# Reading a Helical Surface: A Nanobody Against a Terminase Small Subunit

The surface at issue lies mostly on helices, with a short stretch of loop between them. Its middle is greasy, lined with leucine, isoleucine, alanine and valine. Around that middle stand polar and charged groups, with several arginines prominent among them. A binder here has to bury apolar side chains in the centre while giving the arginines suitable partners at the edge.

The target is the terminase small subunit of Smoothievirus, a member of a protein family that helps phages recognise their DNA for packaging. The binder is a nanobody, a single antibody domain that makes contact largely through three loops, CDR1, CDR2 and CDR3. Everything said here about structure or binding is the output of a structure prediction model; none of it has been measured in a laboratory.

Target sequence: MTPAEHYRAAVDLARESDQLARAILNQRSSVDPLNPVSMARLNGSISRVEQLQMRAQTQALLSIAAANLPLTALIGADADPED

Starting nanobody: EVQLVESGGGLVQPGGSLRLSCAASGRTSIIGTMAWFRQAPGQEREFVAGIYTFTGETLYADSVRGRFTNSRDNSKNTLYLQMNSLRAEDTAVYYCAADTNLLSDFSTDENSYDYWGQGTLVTVSS

Structure prediction before any mutation:
């Protein structure tokens, strides 16, 4: 993947994470802490926010790493620049 | 906004198998439950199967338990219903539905679901 593709993936994952986190917070008052299903769903949805955040960070780091590859590695690897 | 598109319906013999697909697009990250409902001619729409998208937990109607399997491909935001050992009483229009209730238990009430597909016809006949 190109640096730009990694950057866009990072932005998209961060946006998904934020949308989900806001939706969880908006529905937080409906949580019944005495209901195991409600608590399992809270934990499962929070875990997804964390997974999305970690994947966004990974893509952001790959964007930086890919942007620092030497020119010869990019030219020789069939790089696919945008038209 | 969420769009749901079903596919995979058709004609099949009793005892046969069929796999339905439901492709979700739009704001899919906030979908809590995806579910299948079905409606036979002259009947009310009934719950068939549901899956909670964040944990993979599933619920099945008693009439399909052991014969139908709900699964989800997270990479494509696609819900599948594998239908095995099909019977004439499984003949119906099958609908994909989704809700945004992230923290509530499964609902089998169609009115709890915010988004619906157009439906796909399954006919089980010899």
């Amino acid at each position: 993947m190109t640096p730009a593709e990694h950057y866009r993936a990072a932005v998209d994952l961060a946006r998904e994470s934020d949308q989900l986190a806001r939706a969880i917070l908006n529905q937080r008052s409906s949580v019944d802490p005495l209901n195991p299903v409600s608590m399992a769903r809270l934990n499962g949805s929070i875990s997804r926010v964390e997974q999305l955040q970690m994947r966004a960070q990974t893509q952001a780091l790959l964007s930086i790493a890919a942007a620092n590859l030497p020119l010869t590695a990019l030219i020789g690897a069939d790089a696919d620049p945008e038209d | 906004e969420v769009q749901l598109v079903e596919s995979g319906g058709g004609l099949v013999q009793p005892g046969g198998s069929l796999r339905l697909s439901c492709a979700a697009s739009g704001r899919t990250s906030i979908i809590g439950t995806m579910a299948w409902f079905r409606q036979a001619p002259g009947q009310e729409r009934e719950f068939v199967a549901g899956i909670y998208t964040f944990t993979g937990e599933t619920l099945y109607a008693d009439s399909v338990r052991g014969r139908f399997t709900n699964s989800r491909d997270n990479s494509k935001n696609t819900l599948y219903l594998q239908m095995n050992s099909l019977r004439a009483e499984d003949t119906a229009v099958y609908y994909c539905a989704a809700d945004t209730n992230l923290l509530s238990d499964f609902s089998t009430d169609e009115n709890s679901y915010d988004y619906w597909g157009q439906g796909t016809l399954v006919t089980v006949s010899s």

Residues are numbered sequentially along each chain, not by an antibody scheme. In the starting model, the binder's L102 and L103, both in CDR3, cover the greasy centre: L102 lies against the target's L20, A23, I24 and Q27, and L103 against Q27, V31 and L42. From CDR2, F54 reaches L20, S45 and R48. The target's R41 is held by salt bridges from the binder's E57 and D105 and by Y52. In CDR1, S29 touches E16 and I30 touches Q19. One awkward feature is the binder's framework residue R72, which sits near the target's R48, a like charge.

Each candidate below is compared with the working design, the best found up to that point.

## F54R and L102R

This candidate places arginine at two apolar positions. F54, in CDR2, rests on the target's L20, S45 and R48. L102, in CDR3, covers L20, A23, I24 and Q27, and its backbone hydrogen-bonds to Q27.

For the double variant, binding to the target probably deteriorates, and by a large margin. The model no longer places the binder with confidence, so there are no new contacts to read. A likely reason is charge: arginine is poorly suited to a greasy patch, and at position 54 it would also face the target's R48. The working design is unchanged.

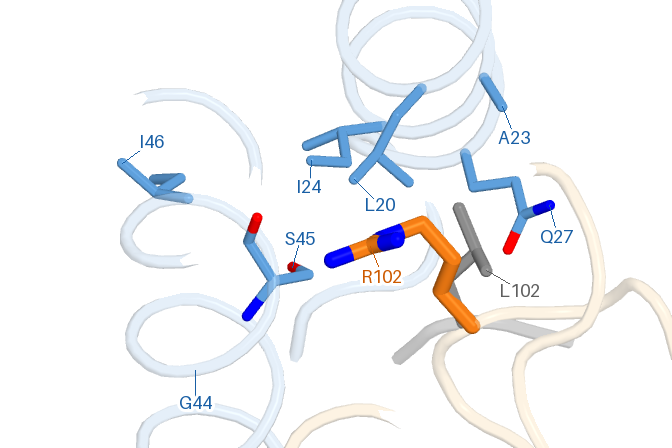
L102R laid onto the earlier design's pose, with the old side chain in gray, the new one in orange and target residues including L20, A23, I24 and Q27 in blue. The close-ups each come from a single predicted structure, whose polar contacts are dashed; only those that persist from model to model count as bonds in the text.

## Y52F and F106S

Y52, in CDR2, packs against the target's R41 and its side chain hydrogen-bonds to that residue's backbone. F106, late in CDR3, makes only marginal contact with R41. The mutations remove a hydroxyl from the first and an aromatic ring from the second.

The prediction is that Y52F with F106S leaves the binder much weaker. No dependable arrangement emerges for the pair. Phenylalanine cannot make tyrosine's side-chain hydrogen bond, which may contribute, but the candidate does not show which mutation matters. Neither is kept.

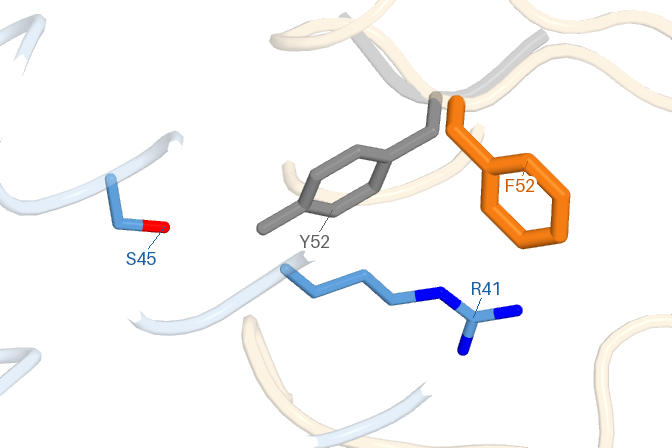
Y52F beside the target's R41 and S45.

## I30V, L102T and D105N

Three contact positions change together. I30, in CDR1, packs on the target's Q19. L102 fills the greasy centre as before. D105, in CDR3, lies against V37 and forms a salt bridge with R41.

The predicted affinity of the triple variant, set against the working design, comes out far behind. The modelled complex loses its definition, leaving no contacts to compare. Threonine is smaller and more polar than leucine, and asparagine lacks aspartate's charge, so both the centre and the hold on R41 may suffer. The shares cannot be separated, and the working design stands.

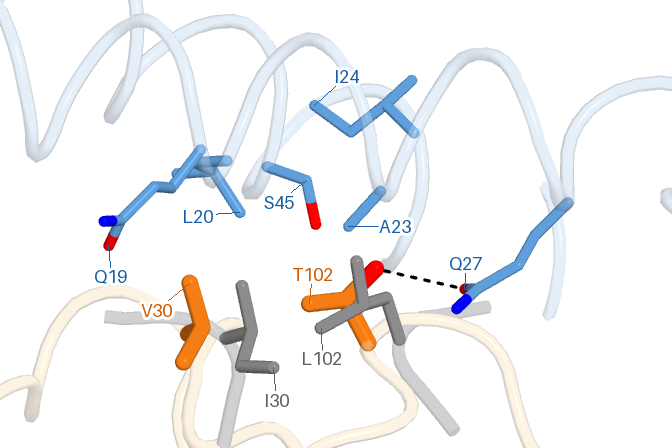
L102T and I30V, with target residues including Q19, L20, A23, I24 and Q27.

## S29Y and L102W

Both mutations add a large aromatic side chain. S29, in CDR1, sits against the target's E16, while L102 occupies the same apolar patch as before.

The model says S29Y plus L102W sharply weakens the interface with the target. It finds no trustworthy placement for the binder. Tryptophan is apolar enough for this patch but much larger than leucine, so size is a plausible objection, though tyrosine at 29 may share the blame. Both positions keep their original residues.

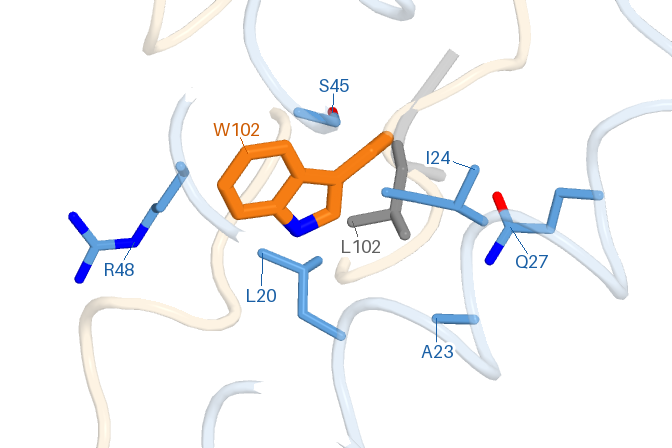
L102W near the target's L20, A23, I24, Q27, S45 and R48.

## F54Y, E57N and F106Y

F54 packs on the target's L20, S45 and R48. E57, also in CDR2, forms a salt bridge with R41, and F106 only grazes that same arginine. The candidate adds a hydroxyl to each phenylalanine and removes the glutamate's charge.

As I read the prediction, this trio is a heavy loss for binding. The binder's position on the target becomes uncertain. The clearest chemical change is at 57, where neutral asparagine cannot form a salt bridge with R41, but the two tyrosines came with it and may matter too. Nothing is carried forward.

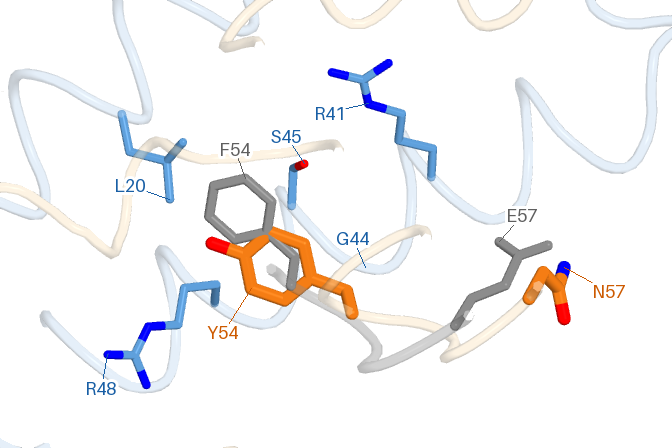
F54Y and E57N, with the target's L20, R41, G44, S45 and R48.

## E57P, T100V and D105T

E57 and D105 are the two acids paired with the target's R41, and D105 also touches V37. T100, in CDR3, hydrogen-bonds to Q27 through its backbone.

Bottom line on E57P, T100V and D105T: much poorer predicted binding. Again the model cannot settle on an interface. Losing both negative charges opposite R41 is a reasonable explanation. T100V is harder to judge, since the original contact comes from the backbone rather than the side chain. The working design remains the starting nanobody.

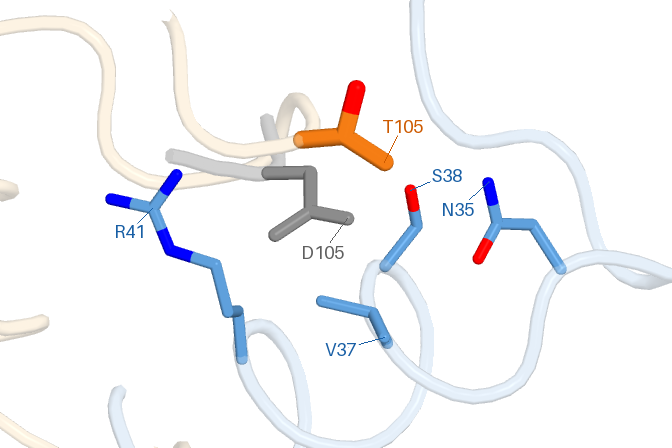
D105T beside the target's N35, V37, S38 and R41.

## L103F and F106W

L103 packs on the target's Q27, V31 and L42, and F106 only brushes R41. Both CDR3 positions receive larger aromatic residues.

For the L103F and F106W variant, binding to the target probably improves. F103 keeps the leucine's contacts and adds I24, S30 and R41, while W106 still makes only slight contact with R41. D105 loses its salt bridge with R41. The extra apolar surface of F103 may outweigh that loss, though the pair was not separated. Both mutations enter the working design.

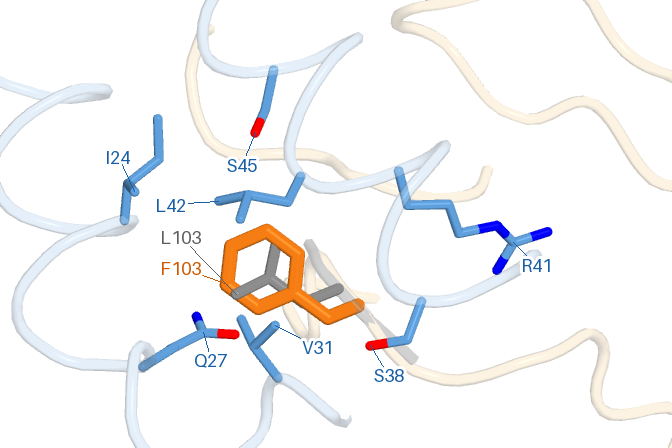
L103F among target residues including I24, Q27, V31, R41 and L42.

## S29Y and Y52F

In the updated model, S29 touches the target's E16 and hydrogen-bonds to Q19. Y52 still packs on R41 but no longer hydrogen-bonds to it. This candidate changes both.

The prediction is that S29Y with Y52F leaves the binder far weaker. Confidence in the complex collapses, so neither new side chain can be assigned contacts. Tyrosine is much bulkier than serine and may crowd this edge, but the pair does not isolate that effect. The working design keeps S29 and Y52.

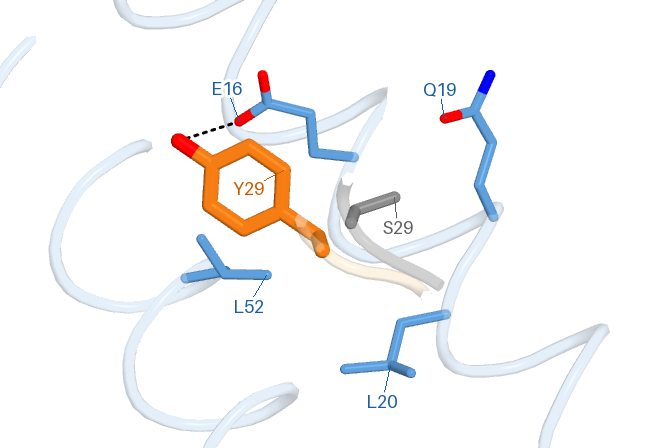
S29Y near the target's E16, Q19, L20 and L52.

## S29Y

Here the CDR1 mutation stands alone, replacing a serine that touches the target's E16 and hydrogen-bonds to Q19.

The predicted affinity of S29Y, set against the working design, comes out behind, though less severely than when Y52F accompanied it. The complex stays readable. Y29 keeps the contact with E16 and the hydrogen bond to Q19, and also packs on Q19. In exchange, the binder's I30 loses Q19 and A23, and L102 loses L20. The larger side chain probably displaces better-placed apolar neighbours. Serine stays.

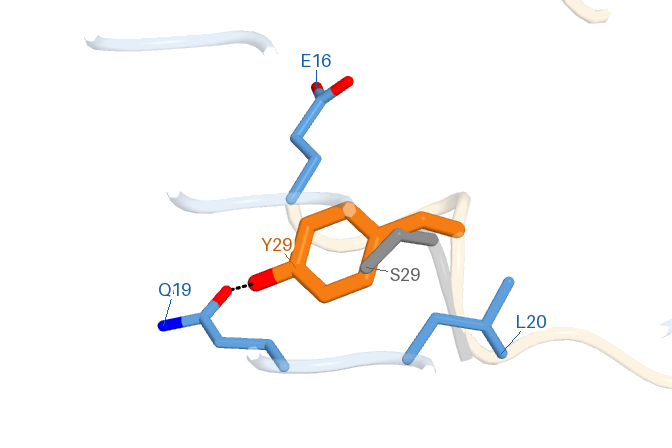
S29Y on its own, with the target's E16, Q19 and L20.

## Y52F, F103L and S104T

Y52 packs on the target's R41. F103 covers I24, Q27, S30, V31, R41 and L42. S104 hydrogen-bonds to R41 through its backbone. The candidate removes the tyrosine's hydroxyl, returns 103 to leucine and adds a methyl group at 104.

The model says this combination strengthens the interface with the target. F52 still packs on R41, and T104 keeps its backbone bond. L103 touches fewer residues but gains a backbone hydrogen bond to S38. Nearby, D105 now packs on and hydrogen-bonds to N35, and W106 packs on R41, while F54 loses G44. The new polar contacts may explain the gain, but no single mutation can claim it. All three are carried forward.

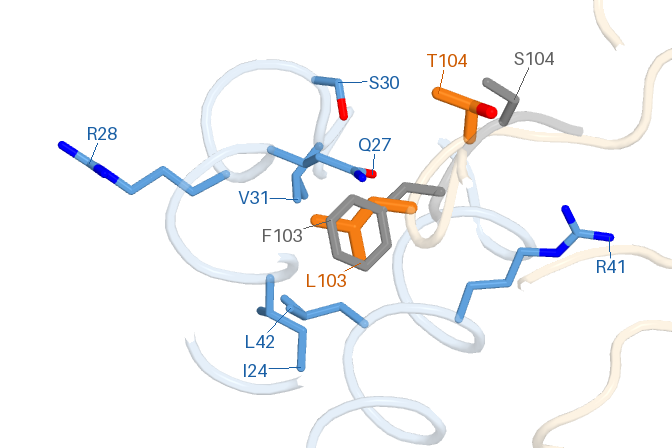
F103L and S104T, with target residues including I24, Q27, V31, R41 and L42.

## S29V, F52Y and W106P

S29 contacts the target's E16 and hydrogen-bonds to Q19, while F52 and W106 both pack on R41. The candidate gives 29 an apolar side chain, restores tyrosine at 52 and puts proline at 106.

As I read the prediction, this set is a severe loss for binding. The interface can no longer be modelled reliably. Valine cannot form serine's side-chain hydrogen bonds, and proline lacks tryptophan's aromatic surface; either could hurt. The working design keeps S29, F52 and W106.

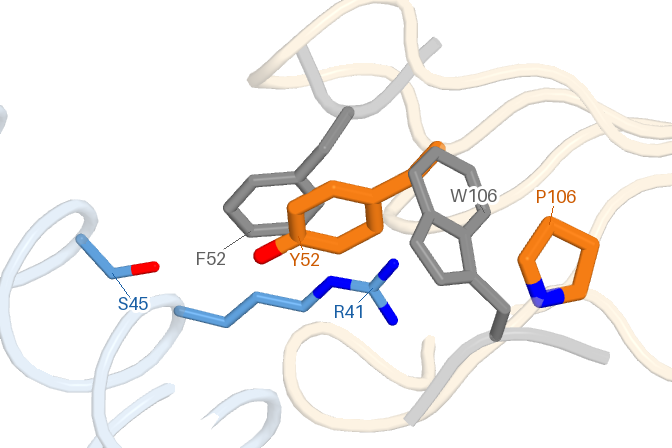
F52Y and W106P around the target's R41 and S45.

## R27A

R27 lies at the start of CDR1 and makes only a glancing contact with the target's Q19. Alanine removes its long, charged side chain.

Bottom line on R27A: far poorer predicted binding. The model gives no reliable complex, even though this is a single mutation at the margin of the interface. The slight contact with Q19 does not explain so large an effect. Arginine may matter within the nanobody itself, but that remains a guess. R27 stays.

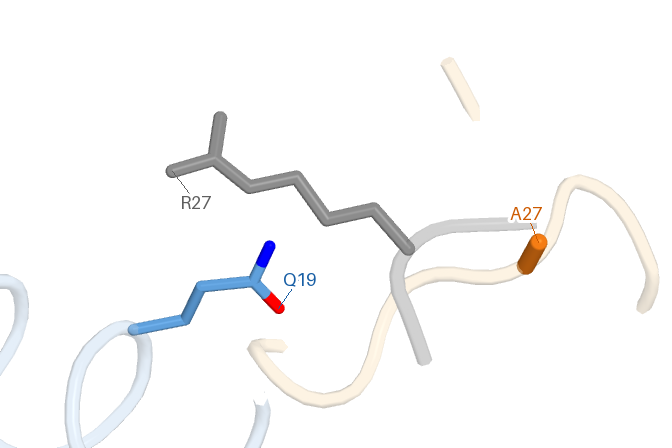
R27A beside the target's Q19.

## F54A

F54 packs on the target's L20, S45 and R48. Alanine removes the whole aromatic ring.

For the F54A variant, binding to the target probably improves. A54 rests on G44 and S45, giving up L20 and R48. Around it, G32 gains a backbone hydrogen bond to R41, T33 a hydrogen bond to R41, and F52 a contact with V37; W106 loses its packing on R41. The smaller side chain may let neighbouring residues settle closer to the target. Since the mutation was made alone, the predicted gain belongs to it, and A54 joins the working design.

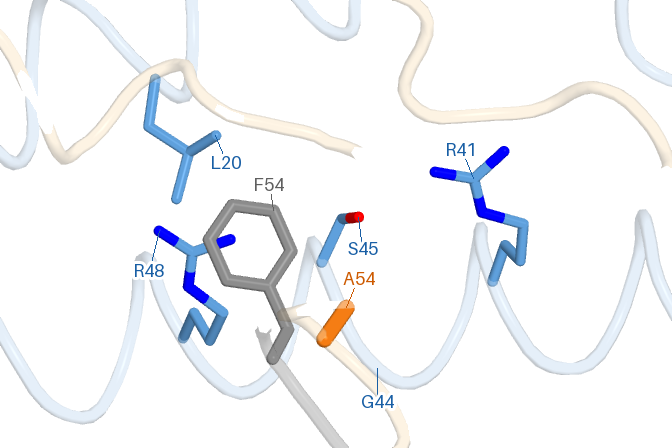
F54A, with the target's L20, R41, G44, S45 and R48.

## A54N, L102G and T104R

A54 packs on the target's G44 and S45. L102 covers L20, A23, I24 and Q27, with backbone hydrogen bonds to Q27 and R41. T104 hydrogen-bonds to R41 through its backbone.

The prediction is that these three mutations leave the binder much weaker. No stable picture of the complex survives. Glycine has no side chain to fill the greasy centre, and arginine at 104 would bring positive charge near R41. Either is a sensible suspect, and neither is proven. All three are dropped.

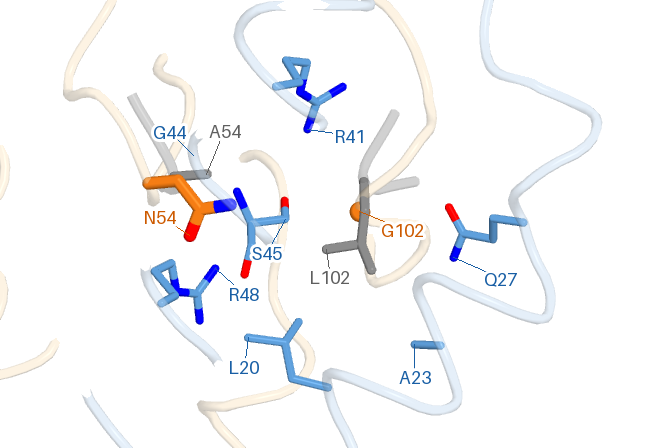
L102G and A54N laid onto the earlier design's pose, with target residues including L20, A23, Q27, G44 and S45.

## I31E

I31, in CDR1, only skims the target's R48. Glutamate replaces an apolar side chain with a negative charge.

The predicted affinity of I31E, set against the working design, comes out far behind. The model loses its grip on the binding arrangement. An acid near R48 might have been expected to help, so the listed contacts do not explain the result. Isoleucine stays.

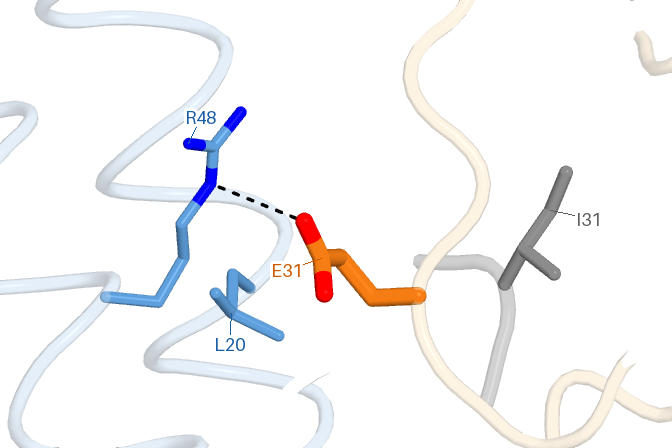
I31E near the target's L20 and R48.

## I31L and L102K

I31 again contributes only a faint touch on the target's R48, while L102 sits at the centre on L20, A23, I24 and Q27. One mutation swaps similar apolar residues; the other introduces a positive charge.

The model says I31L with L102K drastically weakens the interface with the target. It offers no credible pose to inspect. Lysine's charge is a poor match for the apolar patch and is the likelier problem, though I31L was not tested separately. The working design is unchanged.

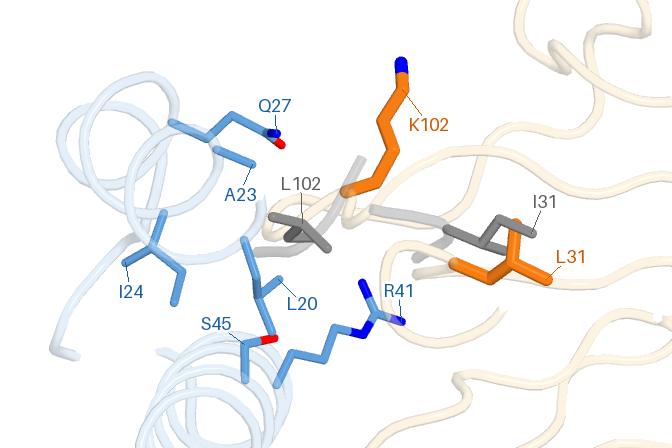
L102K and I31L, with target residues including L20, A23, I24, Q27 and R41.

## F52A, T53E and E57L

These CDR2 residues sit close together. F52 packs on the target's V37 and R41, T53 hydrogen-bonds to R48, and E57 scarcely meets V37.

As I read the prediction, this triple change is a large loss for binding. Here the contacts can still be followed: A52 has only a faint touch on R41, and E53 and L57 have no steady contact with the target. A54 and T55 shift onto R41, but S29 loses its hydrogen bond to Q19. Alanine's small size probably costs the aromatic cover over V37 and R41. None of the three is kept.

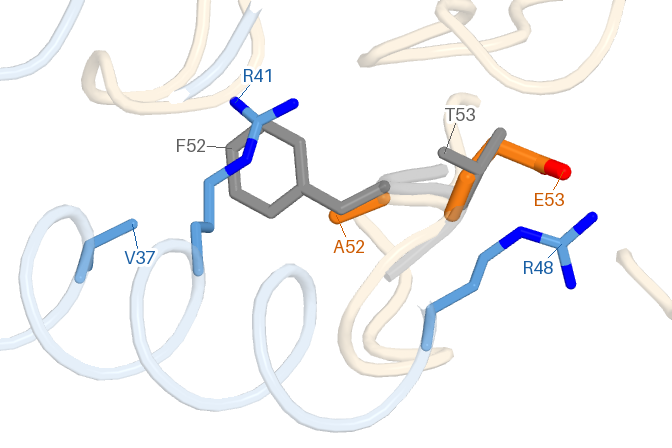
F52A and T53E, with the target's V37, R41 and R48.

## T28F, T33S and L102F

T28 has no steady contact with the target. T33 hydrogen-bonds to R41, and L102 fills the greasy centre. The candidate adds an aromatic ring at 28, trims 33 to serine and puts phenylalanine at 102.

Bottom line on T28F, T33S and L102F: much poorer predicted binding. The model cannot resolve how the variant would sit. Phenylalanine is apolar but larger than leucine, so the central patch may not accommodate it; the other two mutations leave that uncertain. The working design stands.

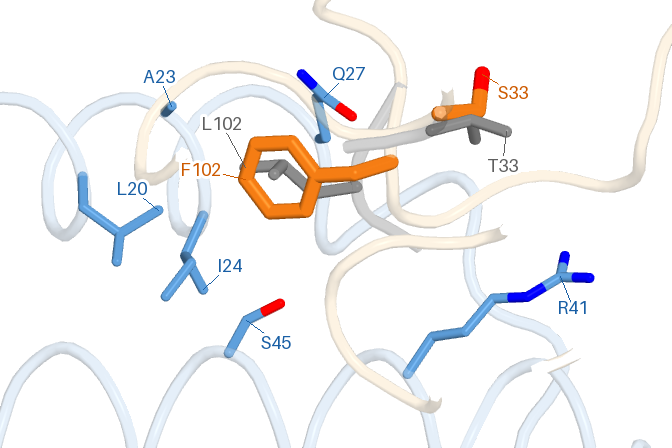
L102F and T33S near target residues including L20, A23, I24, Q27 and R41.

## I30L, N101F and T104N

I30 packs on the target's Q19. N101 and T104, both in CDR3, hydrogen-bond to R41 through their backbones. The mutations alter all three side chains.

For this triple variant, binding to the target probably deteriorates, again by a large margin. No confident arrangement remains. N101F is the most drastic change, swapping a small polar residue for a large aromatic one, and it may disturb the loop that presents those backbone bonds. That is an inference from size, not an isolated effect. None of the mutations is adopted.

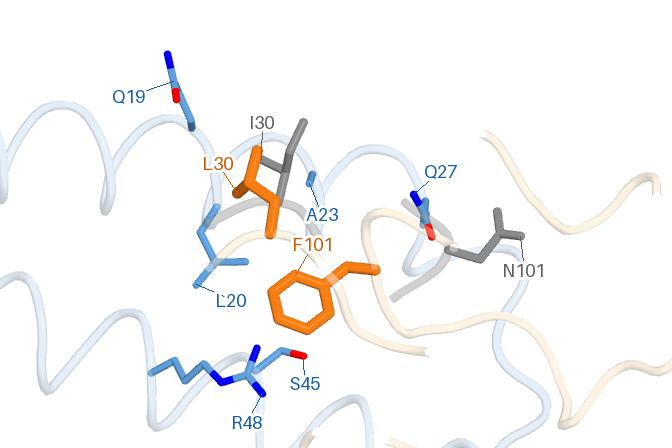
N101F and I30L, with target residues including Q19, L20, A23, Q27 and R48.

## The best design

The overall best is the working design reached with F54A. It differs from the starting nanobody by Y52F, F54A, S104T and F106W, and its predicted binding is far better than the start's. The modelled interface carries moderate confidence.

Final nanobody: EVQLVESGGGLVQPGGSLRLSCAASGRTSIIGTMAWFRQAPGQEREFVAGIFTATGETLYADSVRGRFTNSRDNSKNTLYLQMNSLRAEDTAVYYCAADTNLLTDWSTDENSYDYWGQGTLVTVSS

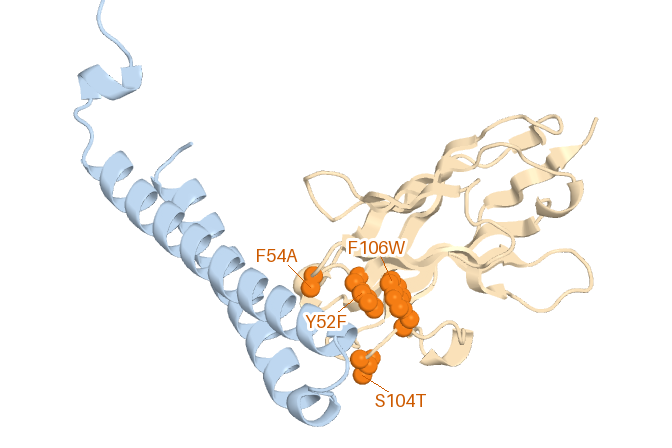
The whole final complex, with the target in pale blue, the binder in pale orange and the side chains that differ from the start as orange spheres.

## What this target wants from a binder

The predictions favor a leucine at binder position 102, set against the target's L20, A23, I24 and Q27. Charged, polar, larger aromatic and absent side chains all fared much worse there, though always alongside other mutations. Position 103 also wants an apolar side chain, and both leucine and phenylalanine appear in improved designs.

Around the target's R41, the predictions favor an aromatic residue at 52, an acid at 105 and the CDR3 backbone bonds from 101, 102 and 104. Tyrosine and phenylalanine both serve at 52. Aspartate at 105 ends up bonded to N35 rather than R41, and its replacements were tested only in company. The case for E57 is weaker, because its early salt bridge is absent from the final interface.

At 54, small is favored: alanine alone improves on phenylalanine. At 29, serine suits the edge near E16 and Q19, and tyrosine alone is predicted to be worse. R27 and I31 deserve caution, since single mutations at either are predicted to be very costly despite their slight contacts.

What to avoid, then, is charge or excess bulk in the greasy centre, added bulk at 29, and the assumption that a residue with few contacts is free to change.